Q: How does a small helical binder grip a surface where acidic side chains, a few basic ones and aromatic rings lie intermingled? The target is a large polyvalent protein associated domain-containing protein from Bacteroidota, possibly just one domain of it.

Target: MAFSKENYLTEMKSMVDKAIEKLKAEKPEYVIYTVSIWTDPNAGSSSINFDSRQNSIHEVQQSNAFDKEEYEDLIEEGDLEGAELFKPETWIQRNCNPANFELRDFEEVTHADFPINWEYQKGGKCWSQLQPALTEIGNYTFNKIQEMQMDPDFELAINSKKDWYDKIWKLA

Starting 65-residue minibinder: MDEKDIDRLIKVLKNSDIIEAATMAYELSYALRHGDEERIEELLEEVRENEELMALAKVHVAEEF

In silico complex, binder last:
């Protein structure tokens, strides 16, 4: 099996179109705060995920409360290296982890043309082909999503080799 | 392993330079949020089977691994 950019773009655009139509039909009053588009090159699948401002605020509060407690505990124990993982400079202001989005996996697609365990096969070199194509889907989605209700602080993100919230599109 | 140890592992994996670690951190986050204990155990076993991930876990979460 070999990656086909044309097939990938067709599959992803279909997924995005379905997600937008489903959101309009099932949740017409939903105000979109964040969109995440995620491709897993090893599983050969992708998803589009949506979050609300309310859920993002909730997730931020939970994450930062946890980090604060861990930071203080580790400082008191004298574990300064451990504390660095939770220091105040790392606390978030927005939920950027699509695993915790309110509408996770709202639509999904399987990419039959992906090589099996594609990312593992070549030490992540799959991203040289995948990242430009996924960026095109980000652009496509950003243009299509304009017909929806969007929060003034809306962001759309795609994943990359090392980050689940990498390239960001914002309203002008 | 308790919830705090798993959250610590997630942060370690997220911040590493290891190729598959971001995907693993993503899946652990989802499983933890939904209380999917069987999935958590599957993912932890995958960490233990990966020499690079296991080395990170031992440094930062060693007592419970």
């Amino acid at each position: 099996m070999a990656f086909s950019k044309e097939n990938y773009l067709t599959e992803m655009k279909s997924m995005v179109d379905k997600a937008i139509e489903k959101l309009k039909a099932e949740k017409p009053e939903y105000v979109i705060y964040t969109v995440s588009i995620w491709t897993d090159p090893n599983a050969g699948s992708s998803s589009i995920n949506f979050d609300s401002r309310q859920n993002s605020i909730h997730e931020v509060q939970q994450s930062n409360a946890f980090d604060k407690e861990e930071y203080e505990d580790l400082i008191e124990e004298g574990d300064l290296e451990g504390a660095e993982l939770f220091k105040p400079e790392t606390w978030i202001q927005r939920n950027c982890n699509p695993a915790n989005f309110e509408l996770r996996d709202f639509e999904e697609v399987t990419h039959a043309d992906f090589p099996i365990n594609w990312e593992y096969q070549k030490g992540g070199k799959c991203w040289s082909q995948l990242q430009p194509a996924l960026t095109e889907i980000g652009n496509y989605t950003f243009n299509k999503i304009q017909e929806m209700q969007m929060d003034p602080d809306f962001e759309l993100a795609i994943n990359s080799k090392k980050d689940w919230y990498d390239k960001i599109w914002k309203l002008a | 392993m308790d919830e705090k140890d798993i959250d610590r592992l997630i942060k370690v994996l997220k911040n590493s330079d290891i190729i598959e670690a971001a995907t693993m951190a993503y899946e652990l986050s989802y499983a933890l949020r939904h209380g999917d204990e069987e999935r958590i155990e599957e993912l932890l076993e995958e960490v233990r089977e990966n020499e690079e991930l296991m080395a990170l876990a031992k440094v930062h979460v060693a007592e419970e691994f």

A: It has to make up for the water that those groups give up on contact. Every structure and outcome here is computed by a prediction model, with no binding measurements behind it. Each mutant is built on and compared with the incumbent, the best design so far.

Q: What comes of E to R at position 27 and Y to K at position 30, in the binder's second helix?

A: A predicted gain, and both edits carry forward. E27 has no steady partner, whereas R27 forms a salt bridge with target D40 and a hydrogen bond to target Y120. Position 30 trades packing against target R104 for a salt bridge with target D105. Both cations plausibly suit this acidic patch, though their contributions cannot be separated.

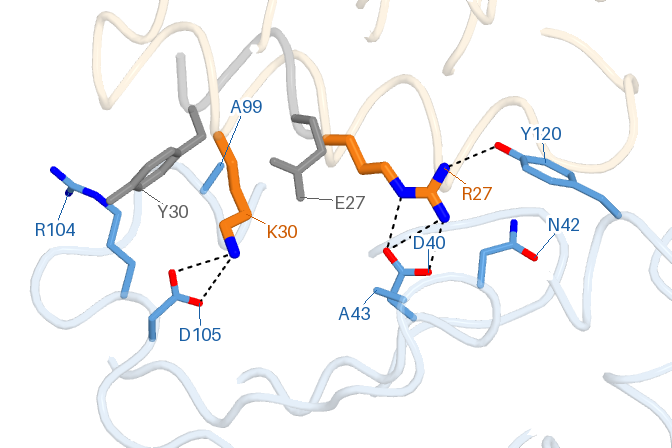
E to R at position 27 and Y to K at position 30 near target D40, R104, D105 and Y120, with old side chains gray, new ones orange and target residues blue. These views use one predicted model apiece and draw its polar contacts as dashes; the text counts only contacts that most of the models share.

Q: And S to F at position 29, on the same helix?

A: The modelled interaction gets much weaker, so S29 stays. Serine hydrogen-bonds to target N97, while the mutant cannot be placed reliably. A rigid ring with no hydrogen-bonding group may fit poorly here.

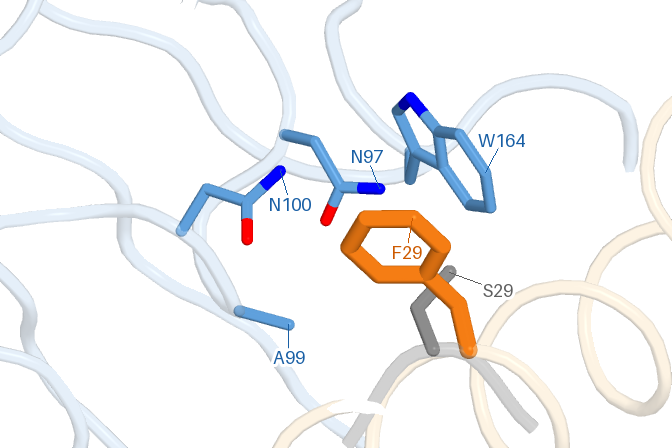
S to F at position 29, beside target N97, A99 and W164.

Q: What about I to P at loop position 19, with H to F at position 60 in the fourth helix?

A: Predicted affinity is about level, and the incumbent stands. Proline keeps isoleucine's contact with target K161 but drops target G123. Either ring at position 60 rests against target L85.

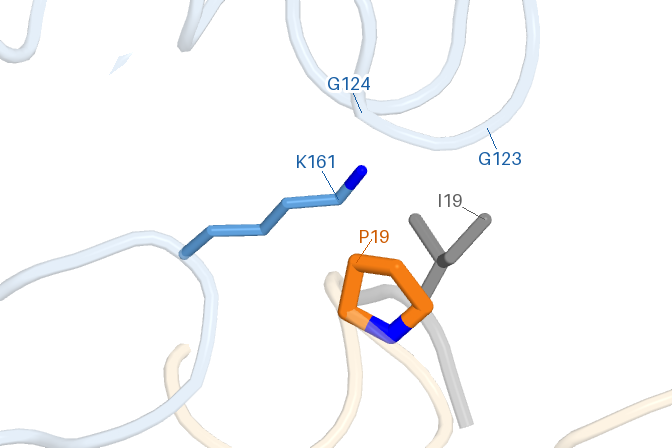
I to P at position 19, near target G123 and K161.

Q: How about E to K at loop position 20 and R to Y at position 33 in the second helix?

A: That is a large predicted loss, and neither is kept. In the incumbent, E20 lies against target E119 and Y120, while R33 pairs with target E59 and hydrogen-bonds to target N100. The mutant has no trustworthy pose to show which edit is responsible.

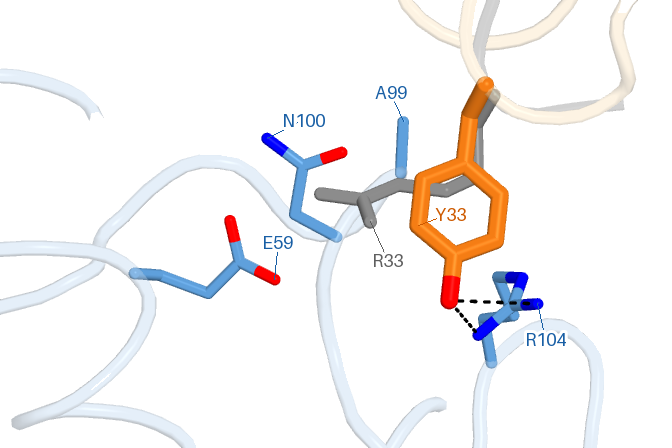
R to Y at position 33, near target E59, N100 and R104.

Q: In the first helix, what do K to M at position 4 and K to N at position 11 do?

A: They are expected to reduce affinity sharply, so both lysines remain. These form salt bridges with target E69 and D67 and lie against target F66 and F86. Removing two charges may unfasten this helix, but the mutant's placement is too uncertain to tell.

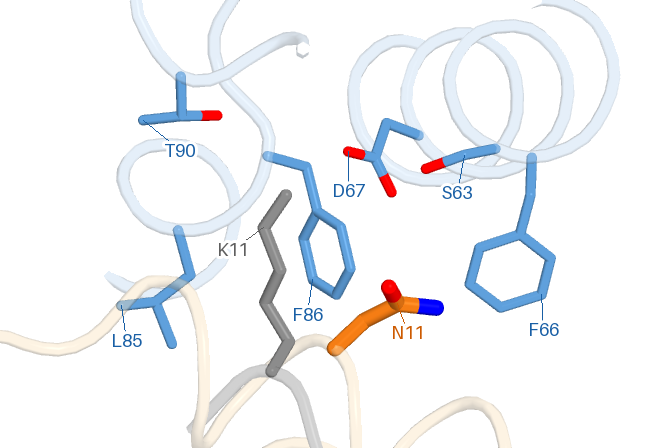
K to N at position 11, near target D67 and F86.

Q: What follows from R to S at position 33 and H to N at position 34?

A: The modelled interaction gets stronger, making this the incumbent. R33 reaches target E59 but sits close to the like charge of target R104. Serine gives up that bridge, keeps the hydrogen bond to target N100, and adds one to the backbone of target A99, while its own backbone bonds to R104. N34 also hydrogen-bonds to R104, which histidine only grazes. Together they seem to replace repulsion with close polar contacts.

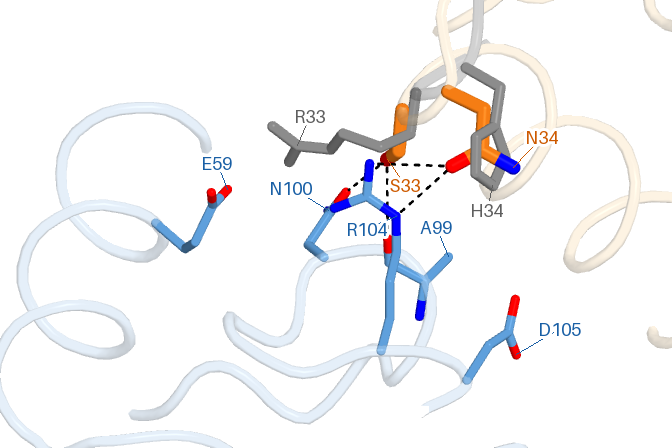
R to S at position 33 and H to N at position 34, near target A99, N100 and R104.

Q: And I to V at position 10 with S to V at position 33?

A: A predicted loss, so both are dropped. In the first helix, the shorter V10 scarcely reaches target W164, against which isoleucine packs. V33 touches target R104 but loses serine's hydrogen bonds. Either change could be costly.

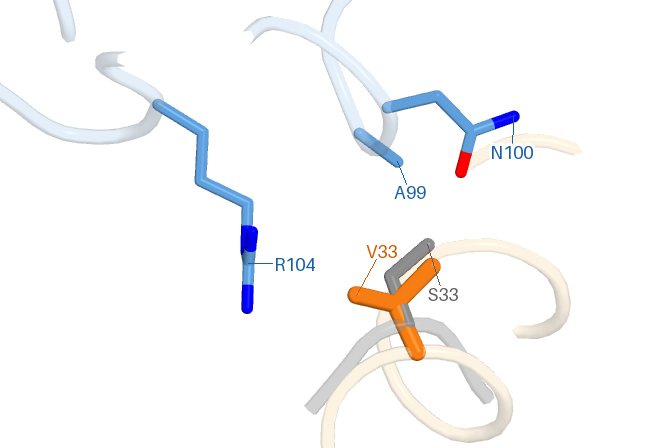
S to V at position 33, beside target A99, N100 and R104.

Q: What of K to E at position 14 and Y to V at position 26?

A: This mutant is expected to reduce affinity and is set aside. Position 14 touches target W164 either way. Y26 spreads across target W38, P98, A99 and W164, whereas valine reaches only the tryptophans, and binder A22 loses its backbone hydrogen bond to W164. Thinner packing is a plausible cause, although the charge reversal may contribute.

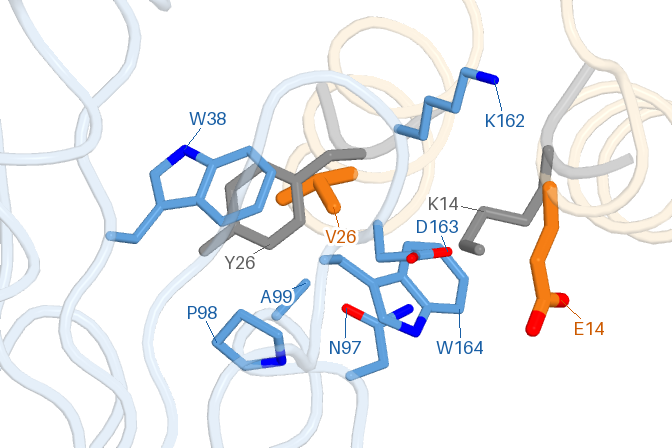
K to E at position 14 and Y to V at position 26, near target W38, P98, A99 and W164.

Q: How do K to R at position 11 and K to Y at position 30 fare?

A: The modelled interaction gets weaker, and the lysines stay. R11 retains the bridge to target D67 and adds a hydrogen bond to the backbone of target L85. Y30 packs against target A99, R104 and D105, but offers D105 a hydrogen bond in place of a salt bridge. That lost charge may matter, as may contacts lost by binder K4, V12 and A22.

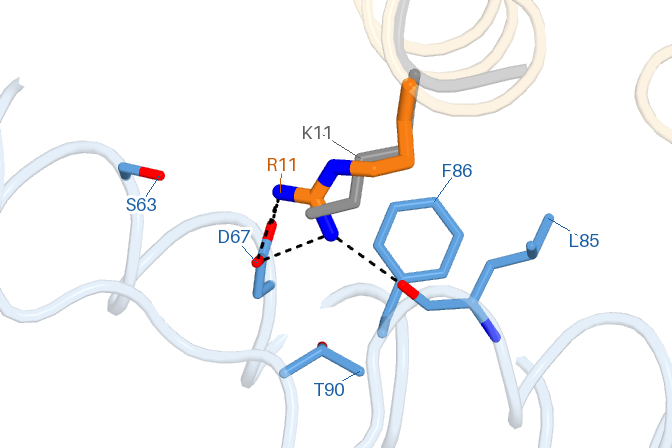
K to R at position 11, near target D67, L85 and F86.

Q: What does D to K at position 7 do alone?

A: It brings a predicted gain and joins the incumbent. Both side chains rest on target F66, while neighbouring binder K4 swaps a bridge to target E69 for packing against target E70. The contacts hardly explain the gain, but a more positive first helix probably suits the acidic target helix opposite.

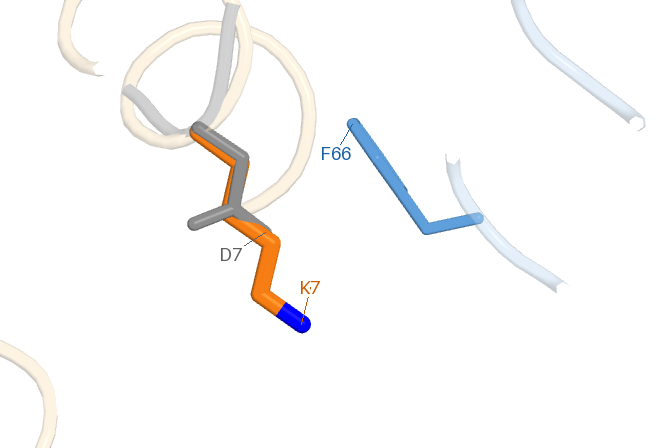
D to K at position 7, against target F66.

Q: And A to P at position 22 with V to K at position 59?

A: The pair is expected to enhance affinity and is kept. V59 has no steady partner, but K59 bridges from the fourth helix to target E81. Binder R8 gains a bridge to target E77, and binder H60 a hydrogen bond to target D79. P22 preserves the backbone bond to target W164 while losing contact with target K162. Better charge pairing may help, and proline may stiffen the start of the second helix.

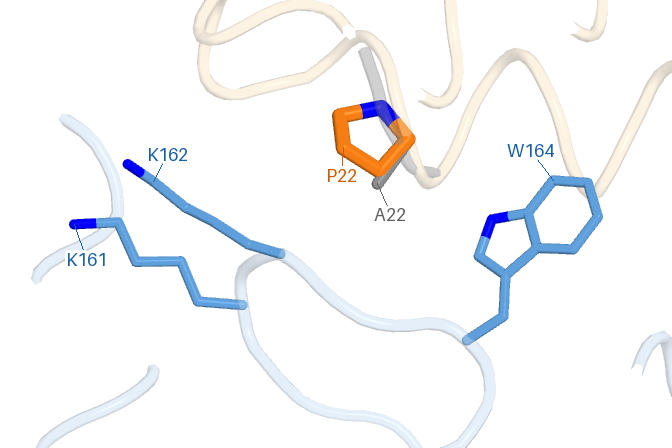
A to P at position 22, near target K162 and W164.

Q: What happens with Y to R at position 26 and R to V at position 27?

A: The prediction is essentially unchanged, so the incumbent holds. R26 covers the same target residues as tyrosine, suggesting that reach matters more than aromaticity. V27 gives up the bridge to target D40, perhaps offset by new ones from binder K14 to target D163 and binder K30 to target E108.

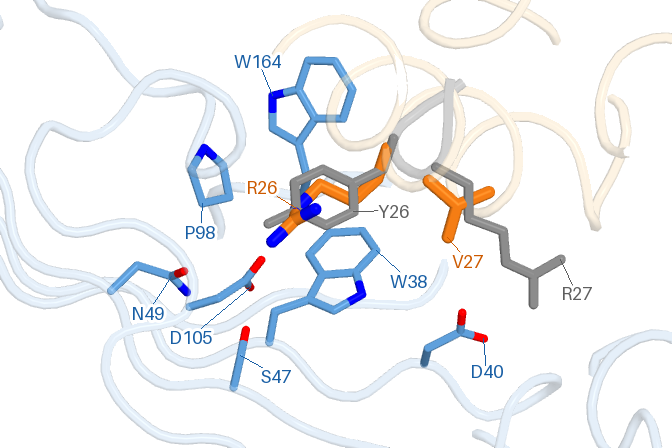
Y to R at position 26 and R to V at position 27, near target W38, D40 and W164.

Q: And R to D at position 27 by itself?

A: A large predicted loss, so arginine stays. The bridge to target D40 disappears and the binder adopts a different pose, with D27 just brushing target R104. Since valine is tolerated in the previous mutant, repulsion from D40 seems a likelier cause than the missing bridge alone.

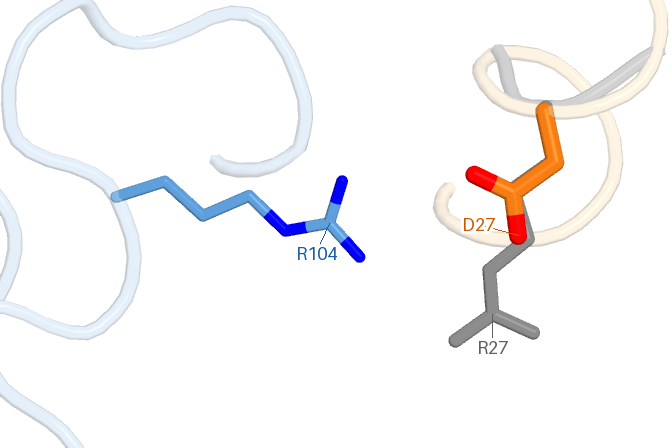
R to D at position 27 near target R104, with the old binder laid onto the new pose.

Q: What about I to N at position 19 and N to E at position 34?

A: They weaken the modelled interaction and are discarded. N19 exchanges packing on target G123 for a hydrogen bond to its backbone and contact with target K161. E34 loses the bond to target R104 and brings negative charge near target D105, while binder S33 also lets go of R104. That disruption is a reasonable suspect, though it is not isolated.

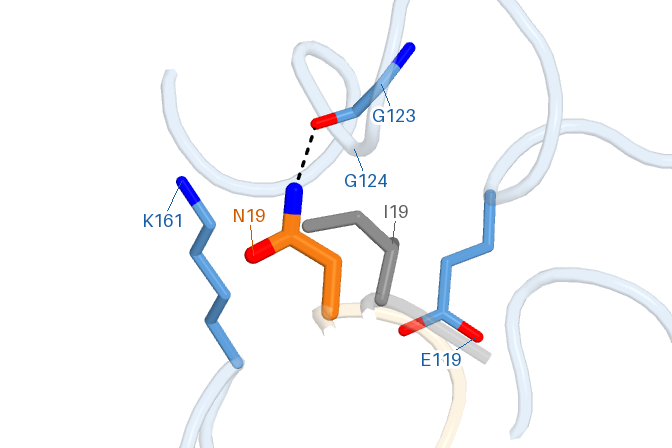
I to N at position 19, near target G123 and K161.

Q: How does the loop take I to V at position 19 and E to G at position 20?

A: With a predicted gain, and both edits carry forward. V19 contacts target E119 and Y120 as well as isoleucine's partner, target G123. Glycine largely withdraws from Y120, and binder D17 and P22 both pick up target K162. Removing an acid near E119 and adding flexibility may let the loop settle better.

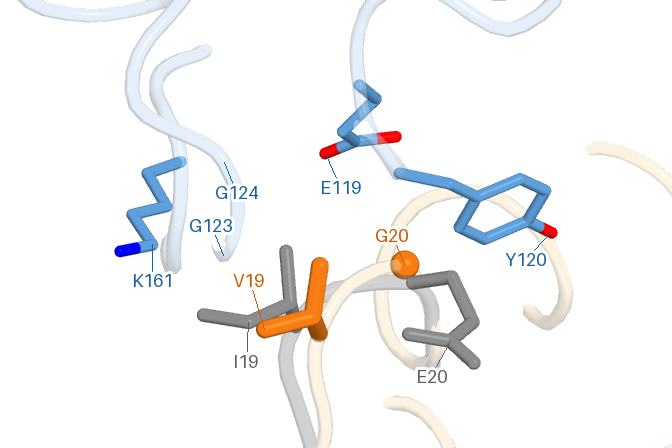
I to V at position 19 and E to G at position 20, near target E119, Y120 and G123.

Q: What of V to I at position 12 and S to Q at position 29?

A: Expected affinity barely moves, and neither is adopted. I12 has little of valine's contact with target L85. Q29 keeps the hydrogen bond to target N97 and adds packing on target A99 and W164, so a larger side chain apparently fits if it is flexible and polar.

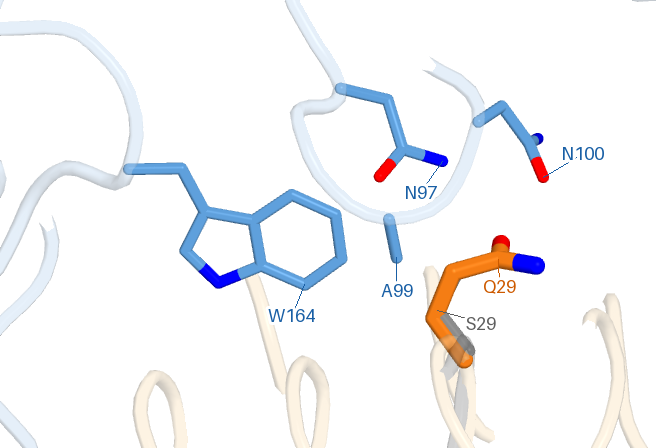
S to Q at position 29, beside target N97, A99 and W164.

Q: And H to R at position 60 with A to S at position 62?

A: A predicted tie, which leaves the incumbent in place. R60 forms salt bridges with histidine's partners, target D79 and E81, but binder K59 and R8 lose theirs to target E81 and E77. The exchanges may cancel. Loop position 62 has no lasting target contact either way.

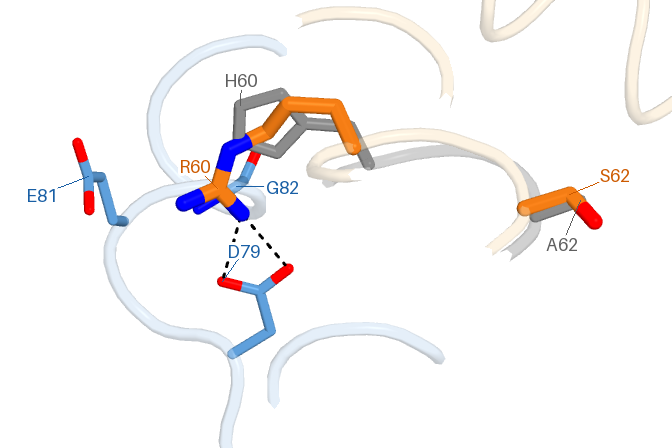
H to R at position 60 and A to S at position 62, with target D79, E81 and G82.

Q: What do K to Y at position 7 and R to L at position 8 give?

A: A predicted loss, so neither is retained. Y7 keeps target F66 and adds packing on target F86 and a hydrogen bond to target D67. L8 keeps F86 but loses arginine's bridges to target E70 and E77 and its contact with target L74. The added packing seems not to repay the loss of two positive charges.

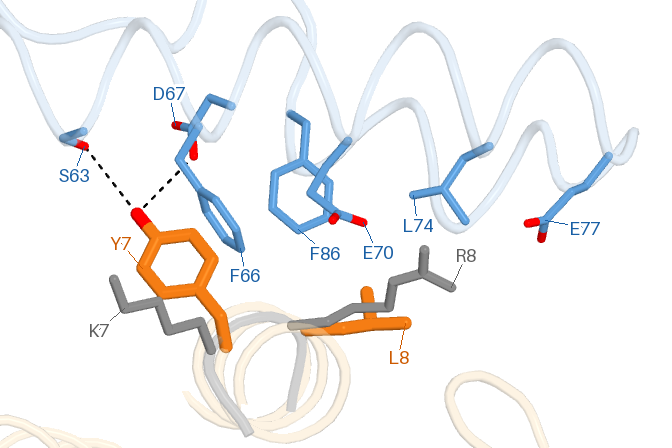
K to Y at position 7 and R to L at position 8, near target F66, E70, E77 and F86.

Q: Which design is best overall?

A: The incumbent that includes V19 and G20, which has a confidently modelled interface and a large predicted gain over the start. It also carries K7, P22, R27, K30, S33, N34 and K59.

Final design: MDEKDIKRLIKVLKNSDIVGAPTMAYRLSKALSNGDEERIEELLEEVRENEELMALAKKHVAEEF

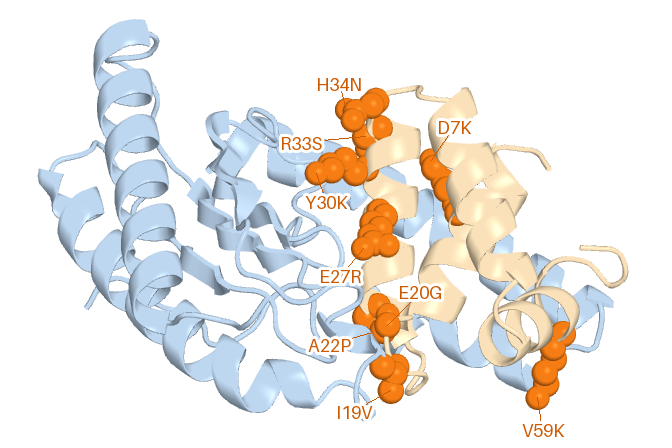
The whole final complex, with the target pale blue, the binder pale orange and side chains that differ from the start as orange spheres.

Q: So what does this target want from a binder?

A: The predictions favor long, positive side chains facing its acids. Binder K4, K7, R8 and K11 line the target helix bearing D67, E70, D73 and E77 while covering target F66 and F86. Binder R27, K30 and K59 pair with target D40, D105 and E81 respectively.

Around target W38 and W164, they favor side chains with enough reach to pack, such as binder I10 and Y26. They also favor hydrogen-bonding residues at binder positions 29, 33 and 34, facing target N97, N100 and R104, and a compact binder V19 and G20 beside target E119 and Y120.

The clearest things to avoid are aspartate at position 27 and phenylalanine at position 29. With less certainty, because the edits come in pairs, the predictions also disfavor stripping positive charge from the first helix, shortening positions 10 or 26, and placing a hydrophobic side chain at 33 or an acid at 34.